# Replacements in a nanobody against a nucleotidyltransferase domain-containing protein

The target was a nucleotidyltransferase domain-containing protein, possibly a single domain of it. The site centred on a β-strand and its neighbouring helices and loops, a mix of hydrophobic and charged surface. Every structure and binding effect here was computed, not measured.

Target sequence: MMKEFEKYAGFKVLNFFLLNPKTKIHIKALAKRLKVSPSTAKFYCDLFLREELFNVEKKGNLKIFSLNNNSVYTRELKKVLALIRFKECGMDRIIKSGTLAVYGSYASGEFDERSDVDILVIGKKSDLEEESFLRFRKKLKKDIQITIIPYYRWERMKKRKDPFVMEVLENHILIKGEKL

Starting nanobody: QVQLVESGGGLVQTGGSLRLSCAASGRNVSKYSYGWFRQAPGKEREFVSSIDWDSRLIFYANSVKGRFTISRDNAKNTVYLQMNSLKAEDTAVYYCAAVPGLIFAGKNEELYDYWGQGTQVTVSS

A model of the two together, with the target as the first chain:
Amino acid sequence: MMKEFEKYAGFKVLNFFLLNPKTKIHIKALAKRLKVSPSTAKFYCDLFLREELFNVEKKGNLKIFSLNNNSVYTRELKKVLALIRFKECGMDRIIKSGTLAVYGSYASGEFDERSDVDILVIGKKSDLEEESFLRFRKKLKKDIQITIIPYYRWERMKKRKDPFVMEVLENHILIKGEKL
Amino acid sequence: QVQLVESGGGLVQTGGSLRLSCAASGRNVSKYSYGWFRQAPGKEREFVSSIDWDSRLIFYANSVKGRFTISRDNAKNTVYLQMNSLKAEDTAVYYCAAVPGLIFAGKNEELYDYWGQGTQVTVSS
Repeated sequence: MMKEFEKYAGFKVLNFFLLNPKTKIHIKALAKRLKVSPSTAKFYCDLFLREELFNVEKKGNLKIFSLNNNSVYTRELKKVLALIRFKECGMDRIIKSGTLAVYGSYASGEFDERSDVDILVIGKKSDLEEESFLRFRKKLKKDIQITIIPYYRWERMKKRKDPFVMEVLENHILIKGEKL
Repeated sequence: QVQLVESGGGLVQTGGSLRLSCAASGRNVSKYSYGWFRQAPGKEREFVSSIDWDSRLIFYANSVKGRFTISRDNAKNTVYLQMNSLKAEDTAVYYCAAVPGLIFAGKNEELYDYWGQGTQVTVSS
């Protein structure tokens, strides 16, 4: 979480939807949730609607805002904010050596509030810093799914075009270590 | 050659408990990592839980967290799945899977080398 940017109401509004991408909410509820005035919430929701980052639908007399999940810009912003959150929670410190990558919906920007964080370690189990991993998991408060593969097995699977490897190679974010 | 035999399935009422066992035989099976998967009728097979060779890495699918517990007894070469507070949506064939201990496959079913035949769990109201 970027602490310096949390003071700015525009960031509060955008960050909320990017990290809660299934949310549909009207202005008054949003303002209460974010502790900003209704006029401030409206201003930024209208701004982000104009920028095509949000969608709006009408239910009776209420405008209901949601993230435009079809925008390449929202998907990339989601990835950036997730990586910043992971770093703030200590992801960089969870391995001693080897390769650390994120794959799955967090790497593609398609994640939602219930998505697992999919983590690949290429190396040995002993390369995992257990205390740092437990601290990261506790701070992040998301379900984490880890996979650990020795480098020789990873390379052999790459040569054979193993479906798991091909999926990861197509879309991943390298956090630490050598290119996959 | 490694063989996995599941047991302990059966019929149980909502809210009940069952313990599944996966007996492993073969060379070095105590150094393998294990997973439990399940497949309900008309659905794709899904991850339930995983455990590494020394029981220090343990993961659960979100749908079973807090209700299911994976464990292992290396003296008996057996992996267990204790299933509590069972719900109708837990009805499925449960499969044990294994991979050499240098790989921790977690939820990634395609990484497991060996699979059992499965055991049926049915949860009735």

Numbering runs sequentially along each chain rather than by an antibody scheme. Each candidate was compared with the template, the best design so far. Replaced residues are the binder's, and the partners they touch are the target's.

## 1. Position 110

The first candidate had glutamine in place of Glu110, a CDR3 residue resting against Phe164. Where this replacement was made, predicted affinity was preserved. Glutamine kept the same contact, which apparently did not need a charge. The starting design remained the template.

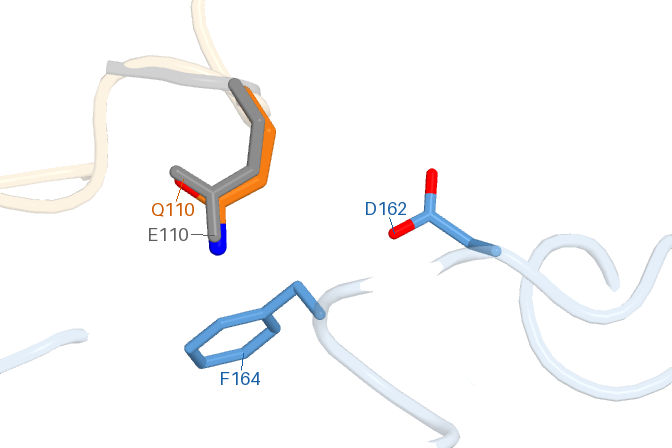
Glutamine in place of Glu110 near Asp162 and Phe164, with the old side chain gray, the new one orange and target residues blue. These views use one predicted model apiece and draw its polar contacts as dashes; the text follows the consensus of the predictions, so the two can differ.

## 2. Positions 56 and 59

In CDR2, glutamine went in place of Arg56 and tryptophan in place of Phe59. The arginine had paired with Glu130 while sitting near the like-charged Lys125; the phenylalanine had lain against Phe133, Ile144 and Ile146. With these replacements, predicted binding weakened sharply. The complex could not be modelled reliably, so neither the lost charge nor the larger ring could be singled out.

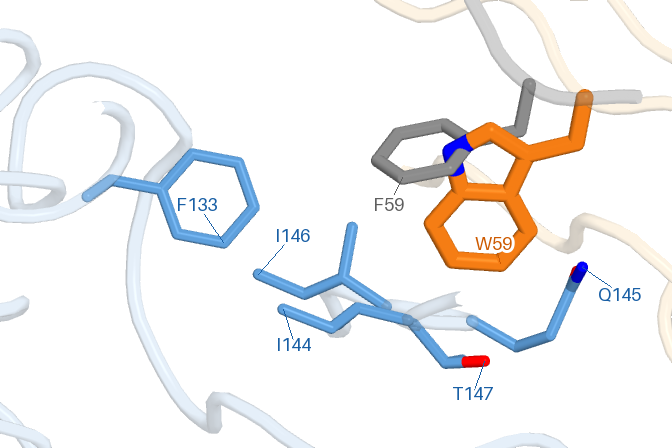
Tryptophan in place of Phe59, with target Phe133, Ile144 and Ile146.

## 3. Positions 59 and 107

Proline in place of Phe59 came with arginine in place of Lys107. Phe59 had covered the Phe133 patch, and CDR3's Lys107 had formed a salt bridge with Asp118 and leaned on Gln145. The predicted outcome for engagement of the target was a large loss. Arginine kept the lysine's partners and added Asp116, whereas proline only grazed Gln145. The vacated hydrophobic patch was the likelier cause, though neither change was tested alone.

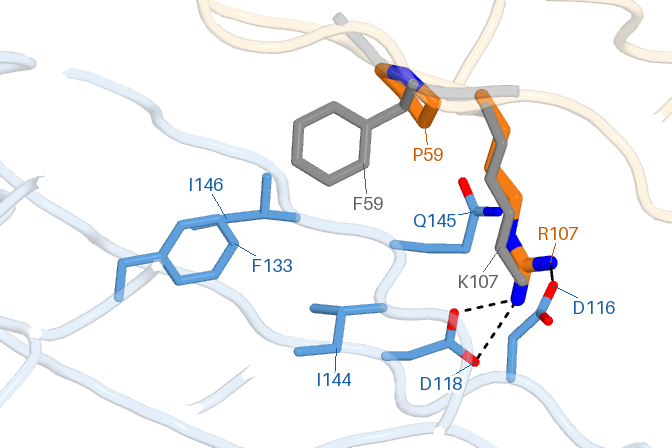
Proline in place of Phe59 and arginine in place of Lys107, with target Asp116, Asp118, Phe133 and Gln145.

## 4. Position 108

Methionine went in place of CDR3's Asn108, which had hydrogen-bonded to the target's Tyr103 and Thr147 and touched Phe164. Where this was done, predicted affinity fell steeply. Methionine lay against Thr147 and Phe164 without the hydrogen bonds, and binder Leu111 lost Phe164. The target's hydroxyl groups probably needed a polar partner here.

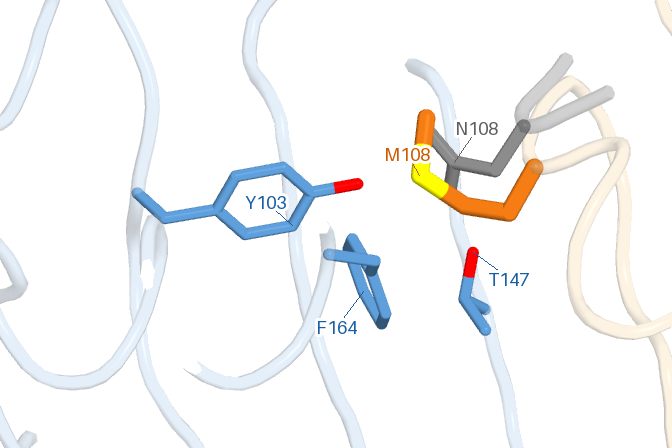
Methionine in place of Asn108, with target Tyr103, Thr147 and Phe164.

## 5. Positions 104 and 111

This candidate carried aspartate in place of Phe104 and tyrosine in place of Leu111, both in CDR3. Phe104 had covered Ile146 and Ile148, with a main-chain hydrogen bond to the latter; Leu111 had nestled among Ile149, Met157 and Phe164. With this pair, predicted binding weakened greatly, and no dependable pose emerged. Both replacements brought polar groups to hydrophobic surfaces, so either could have been responsible.

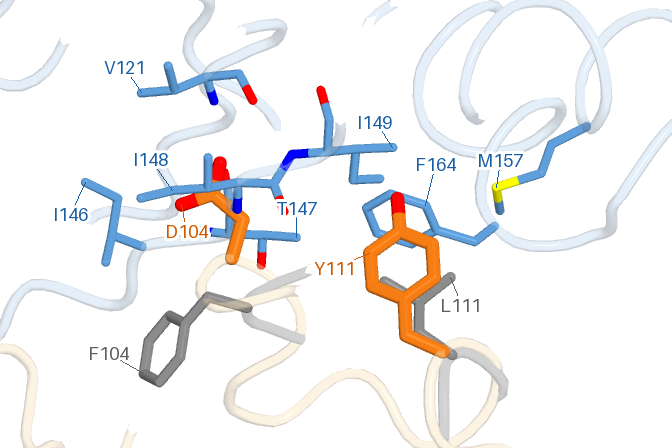
Aspartate in place of Phe104 and tyrosine in place of Leu111, overlaid on the template's pose beside target Ile146, Ile148, Ile149, Met157 and Phe164.

## 6. Position 111

Tyrosine in place of Leu111 was next tried alone, again facing Ile149, Met157 and Phe164. The predicted outcome was a large loss, with the binder's placement uncertain. Tyrosine was thus damaging by itself, perhaps too long or polar for the space leucine filled. The aspartate's share in candidate 5 remained unknown.

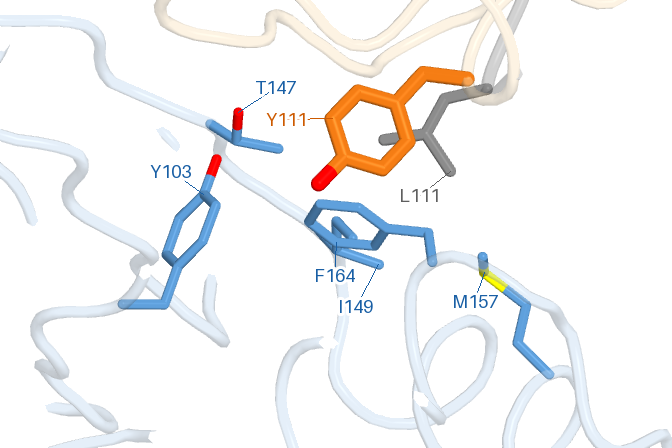
Tyrosine in place of Leu111, overlaid on the template's pose beside target Ile149, Met157 and Phe164.

## 7. Positions 52 and 59

Asparagine in place of Asp52, a CDR2 salt-bridge partner of Lys125, accompanied tryptophan in place of Phe59 at the Phe133 patch. Where both were made, predicted affinity dropped steeply. No trustworthy pose was found. Tryptophan was shared with candidate 2, which cast suspicion on its bulk without clearing the asparagine.

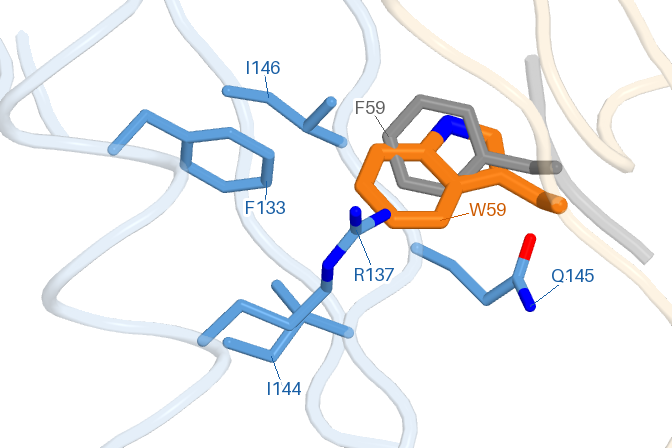
Tryptophan in place of Phe59, with target Phe133, Arg137, Ile144 and Ile146.

## 8. Positions 102 and 104

CDR3 took isoleucine in place of Leu102 and tyrosine in place of Phe104. Leu102 had only brushed Ile148, Pro150 and Tyr152, while Phe104 had rested on Ile146 and Ile148. With these replacements, predicted binding weakened. Isoleucine settled against Pro150 and Tyr152, and tyrosine kept the phenylalanine's contacts, including the main-chain bond. The contacts did not explain the decline.

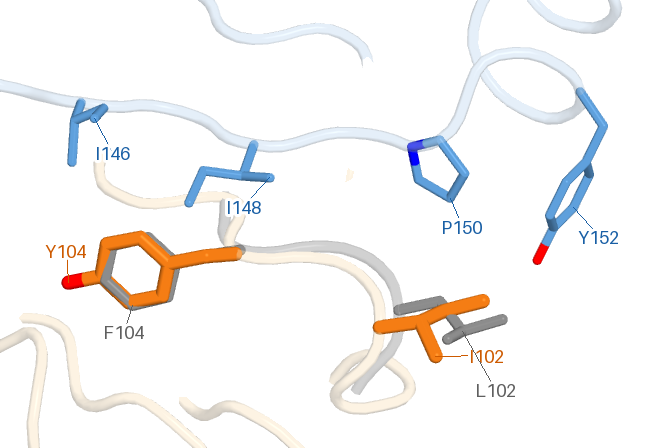
Isoleucine in place of Leu102 and tyrosine in place of Phe104, with target Ile146, Ile148, Pro150 and Tyr152.

## 9. Positions 103 and 110

Valine in place of the binder's Ile103 was combined with glutamine in place of Glu110. These CDR3 residues had touched Pro150 and Arg153, and Phe164, respectively. The predicted outcome for engagement was an improvement. Valine kept the isoleucine's partners, and glutamine now also hydrogen-bonded to the backbone of Phe164. Since glutamine alone had been neutral, the gain presumably came from valine or the combination. This candidate became the template.

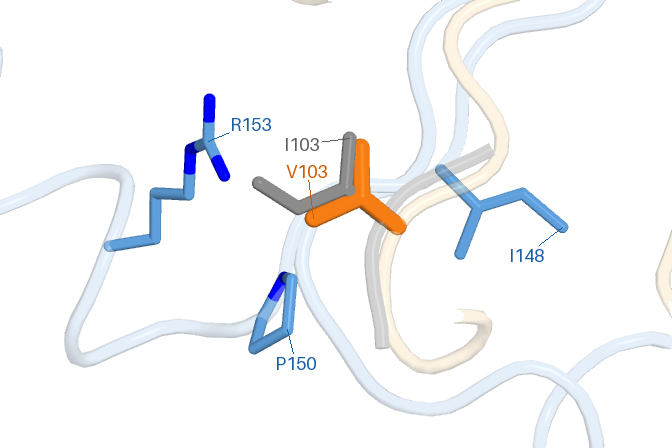
Valine in place of Ile103, with target Ile148, Pro150 and Arg153.

## 10. Positions 54 and 57

CDR2 received glutamate in place of Asp54, which had paired with Lys125, and arginine in place of Leu57, which had lain against Lys125 and Leu128. Where these were introduced, predicted affinity fell sharply. Arginine reached Glu130, but glutamate found no lasting partner. Binder Asp52 also lost Lys125, and binder Phe59 lost Arg137. The new salt bridge seemingly could not offset the disruption around Lys125.

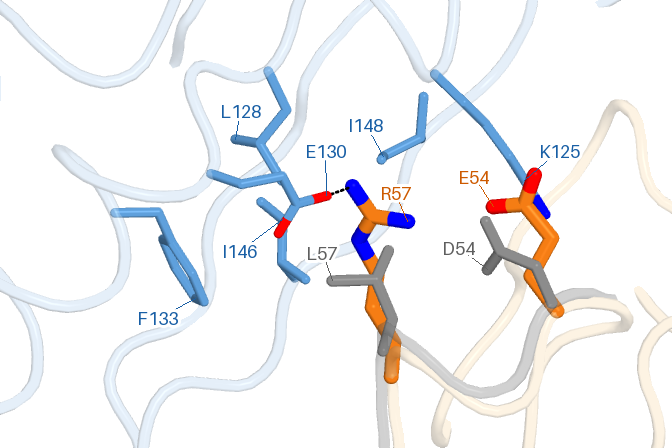
Glutamate in place of Asp54 and arginine in place of Leu57, with target Lys125, Leu128 and Glu130.

## 11. Positions 52 and 59

Glutamate went in place of Asp52, the partner of Lys125, and tyrosine in place of Phe59, which in this template touched Phe133, Arg137 and Ile144 through Ile146. With both, predicted binding weakened greatly. Glutamate made no stable contact, and tyrosine retained only Gln145. Binder Tyr60 and Ala105 lost backbone hydrogen bonds to Gln145 and Thr147, and binder Phe104 left Ile146. Together, these modest enlargements appeared to loosen the fit along the strand.

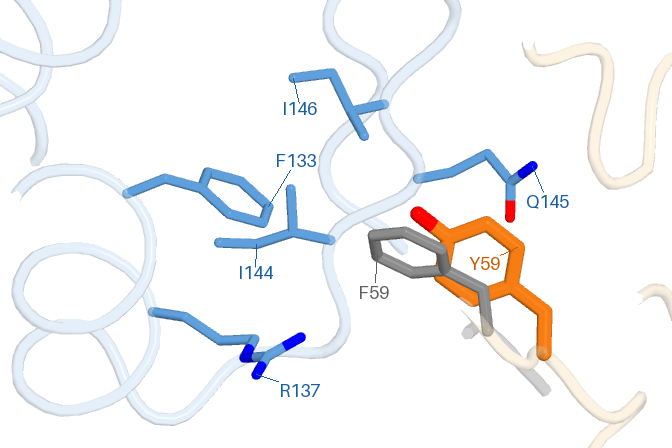
Tyrosine in place of Phe59, with target Phe133, Arg137, Ile144, Gln145 and Ile146.

## 12. Positions 57 and 107

Methionine in place of Leu57, beside Lys125 and Leu128, came with glycine in place of Lys107, the partner of Asp118 and Gln145. The predicted outcome was a large loss. Methionine kept the leucine's contacts and added Ile148, but glycine scarcely reached Gln145, and binder Phe59, Tyr60 and Val103 each shed contact. The missing salt bridge or a more flexible CDR3 may have contributed, though methionine could not be excluded.

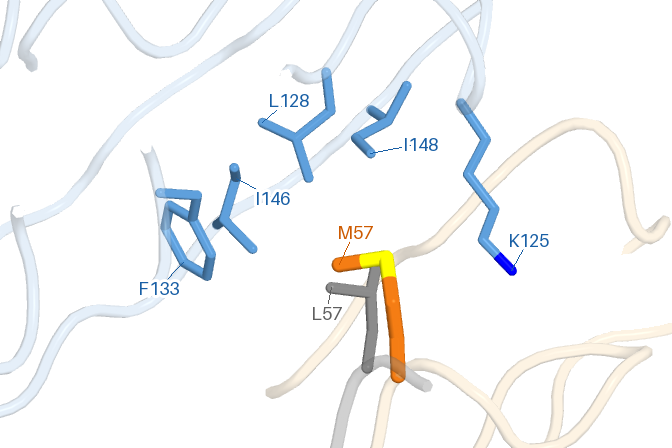
Methionine in place of Leu57, with target Lys125, Leu128 and Ile148.

## 13. Position 102

Aspartate went in place of Leu102, which had skimmed Ile148, Pro150 and Tyr152. Where this replacement was made, predicted affinity climbed. Aspartate sat against Pro150 and Tyr152 and hydrogen-bonded to the tyrosine. That bond, which neither leucine nor isoleucine side chains can form, was the likely benefit. This candidate became the template.

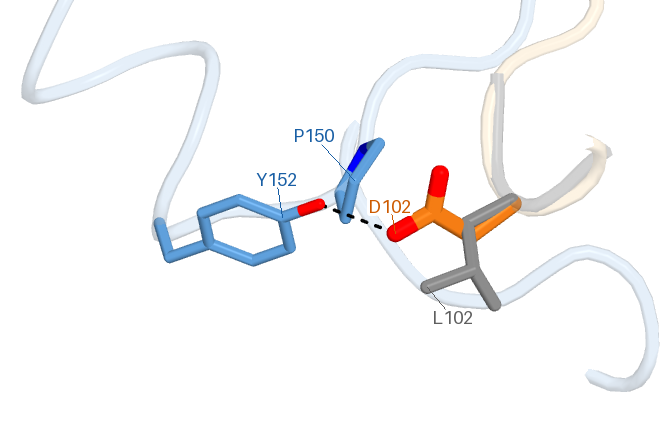
Aspartate in place of Leu102, with target Pro150 and Tyr152.

## 14. Positions 57 and 103

This candidate had isoleucine in place of Leu57, now only lightly touching Leu128 and Ile148, and phenylalanine in place of Val103, against Pro150 and Arg153. With these, predicted binding weakened sharply. Isoleucine met Lys125 and phenylalanine kept the valine's partners. However, binder Asp102 lost Pro150, Phe59 lost Phe133, and Tyr60 lost its bond to Gln145, while Asp52 and Asp54 approached the target's like-charged Glu130. Either replacement might have shifted the binder.

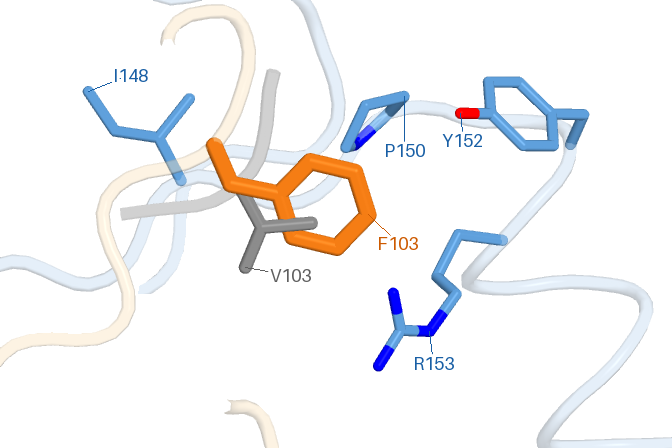
Phenylalanine in place of Val103, with target Pro150, Tyr152 and Arg153.

## 15. Positions 57 and 102

Threonine went in place of the lightly engaged Leu57, and isoleucine in place of Asp102, which had touched Pro150 and bonded to Tyr152. The predicted outcome was a large loss. Threonine had no consistent partner, and isoleucine kept only Pro150. Binder Phe59, Tyr60 and Asn62 lost their respective links to Phe133, Gln145 and Asp143. Removing the Tyr152 bond plausibly mattered, although threonine's share was unresolved.

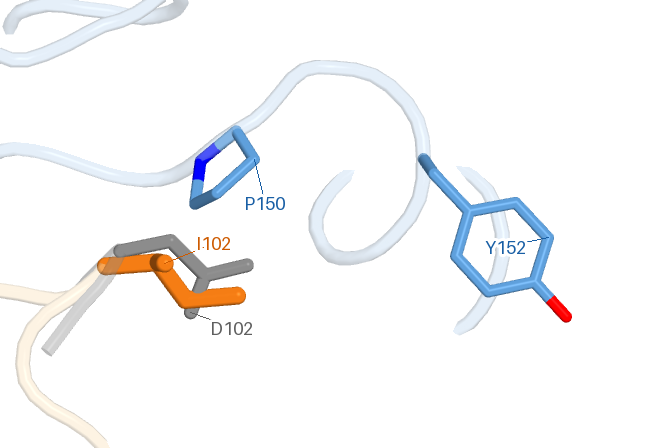
Isoleucine in place of Asp102, with target Pro150 and Tyr152.

## 16. Position 56

Aspartate went in place of Arg56, which had formed a salt bridge with Glu130. Where the charge was reversed, predicted affinity was preserved. Aspartate paired with Lys125 but sat near Glu130, so this mixed surface apparently accepted either charge. The template was unchanged.

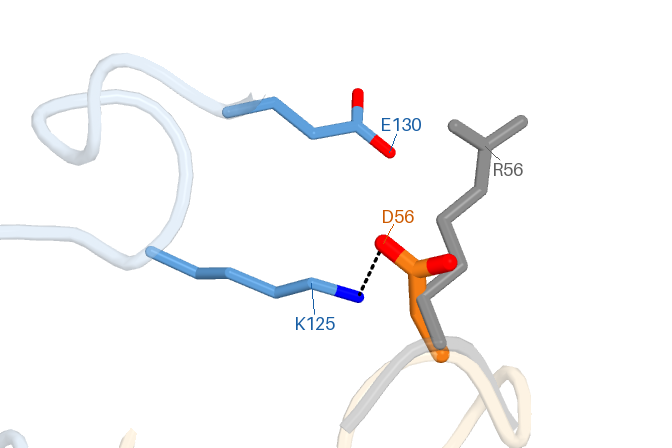
Aspartate in place of Arg56, with target Lys125 and Glu130.

## The final design and what the target wants

Candidate 13 was best overall, carrying Asp102, Val103 and Gln110. Its predicted binding was far better than the starting design's, and its interface was modelled with confidence.

Final nanobody: QVQLVESGGGLVQTGGSLRLSCAASGRNVSKYSYGWFRQAPGKEREFVSSIDWDSRLIFYANSVKGRFTISRDNAKNTVYLQMNSLKAEDTAVYYCAAVPGDVFAGKNEQLYDYWGQGTQVTVSS

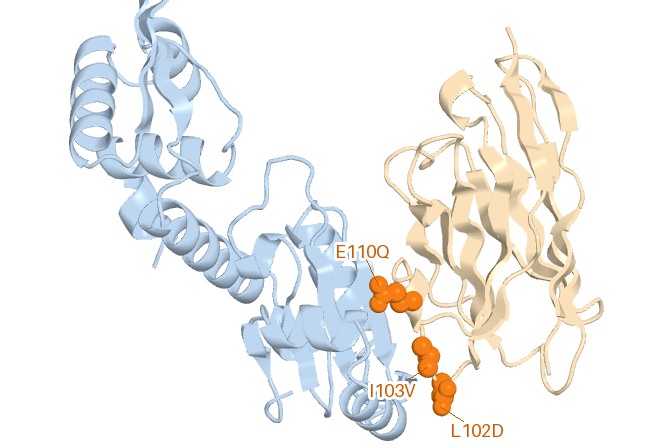
The final complex, with the target pale blue, the binder pale orange and side chains differing from the start as orange spheres.

The predictions favored a hydrophobic core along the target's strand: binder Phe59 against Phe133, Ile144 and Ile146, Phe104 over Ile146 and Ile148, and Leu111 among Ile149, Met157 and Phe164. Backbone hydrogen bonds from binder positions 60, 104 and 105 aligned it.

Around that core, they favored polar side chains with matching partners: binder Asn108 for the target's Tyr103 and Thr147, Asp102 for Tyr152, Asp52 for Lys125 and Lys107 for Asp118. Compact valine at binder position 103 was favored together with glutamine at 110, while position 56 tolerated either charge.

The clearest things to avoid were methionine at 108 and tyrosine at 111, each predicted to be very costly alone. Every candidate altering binder position 52, 54, 57, 59, 104 or 107 also fared worse, but always with a second replacement, so the case for preserving those residues was less direct.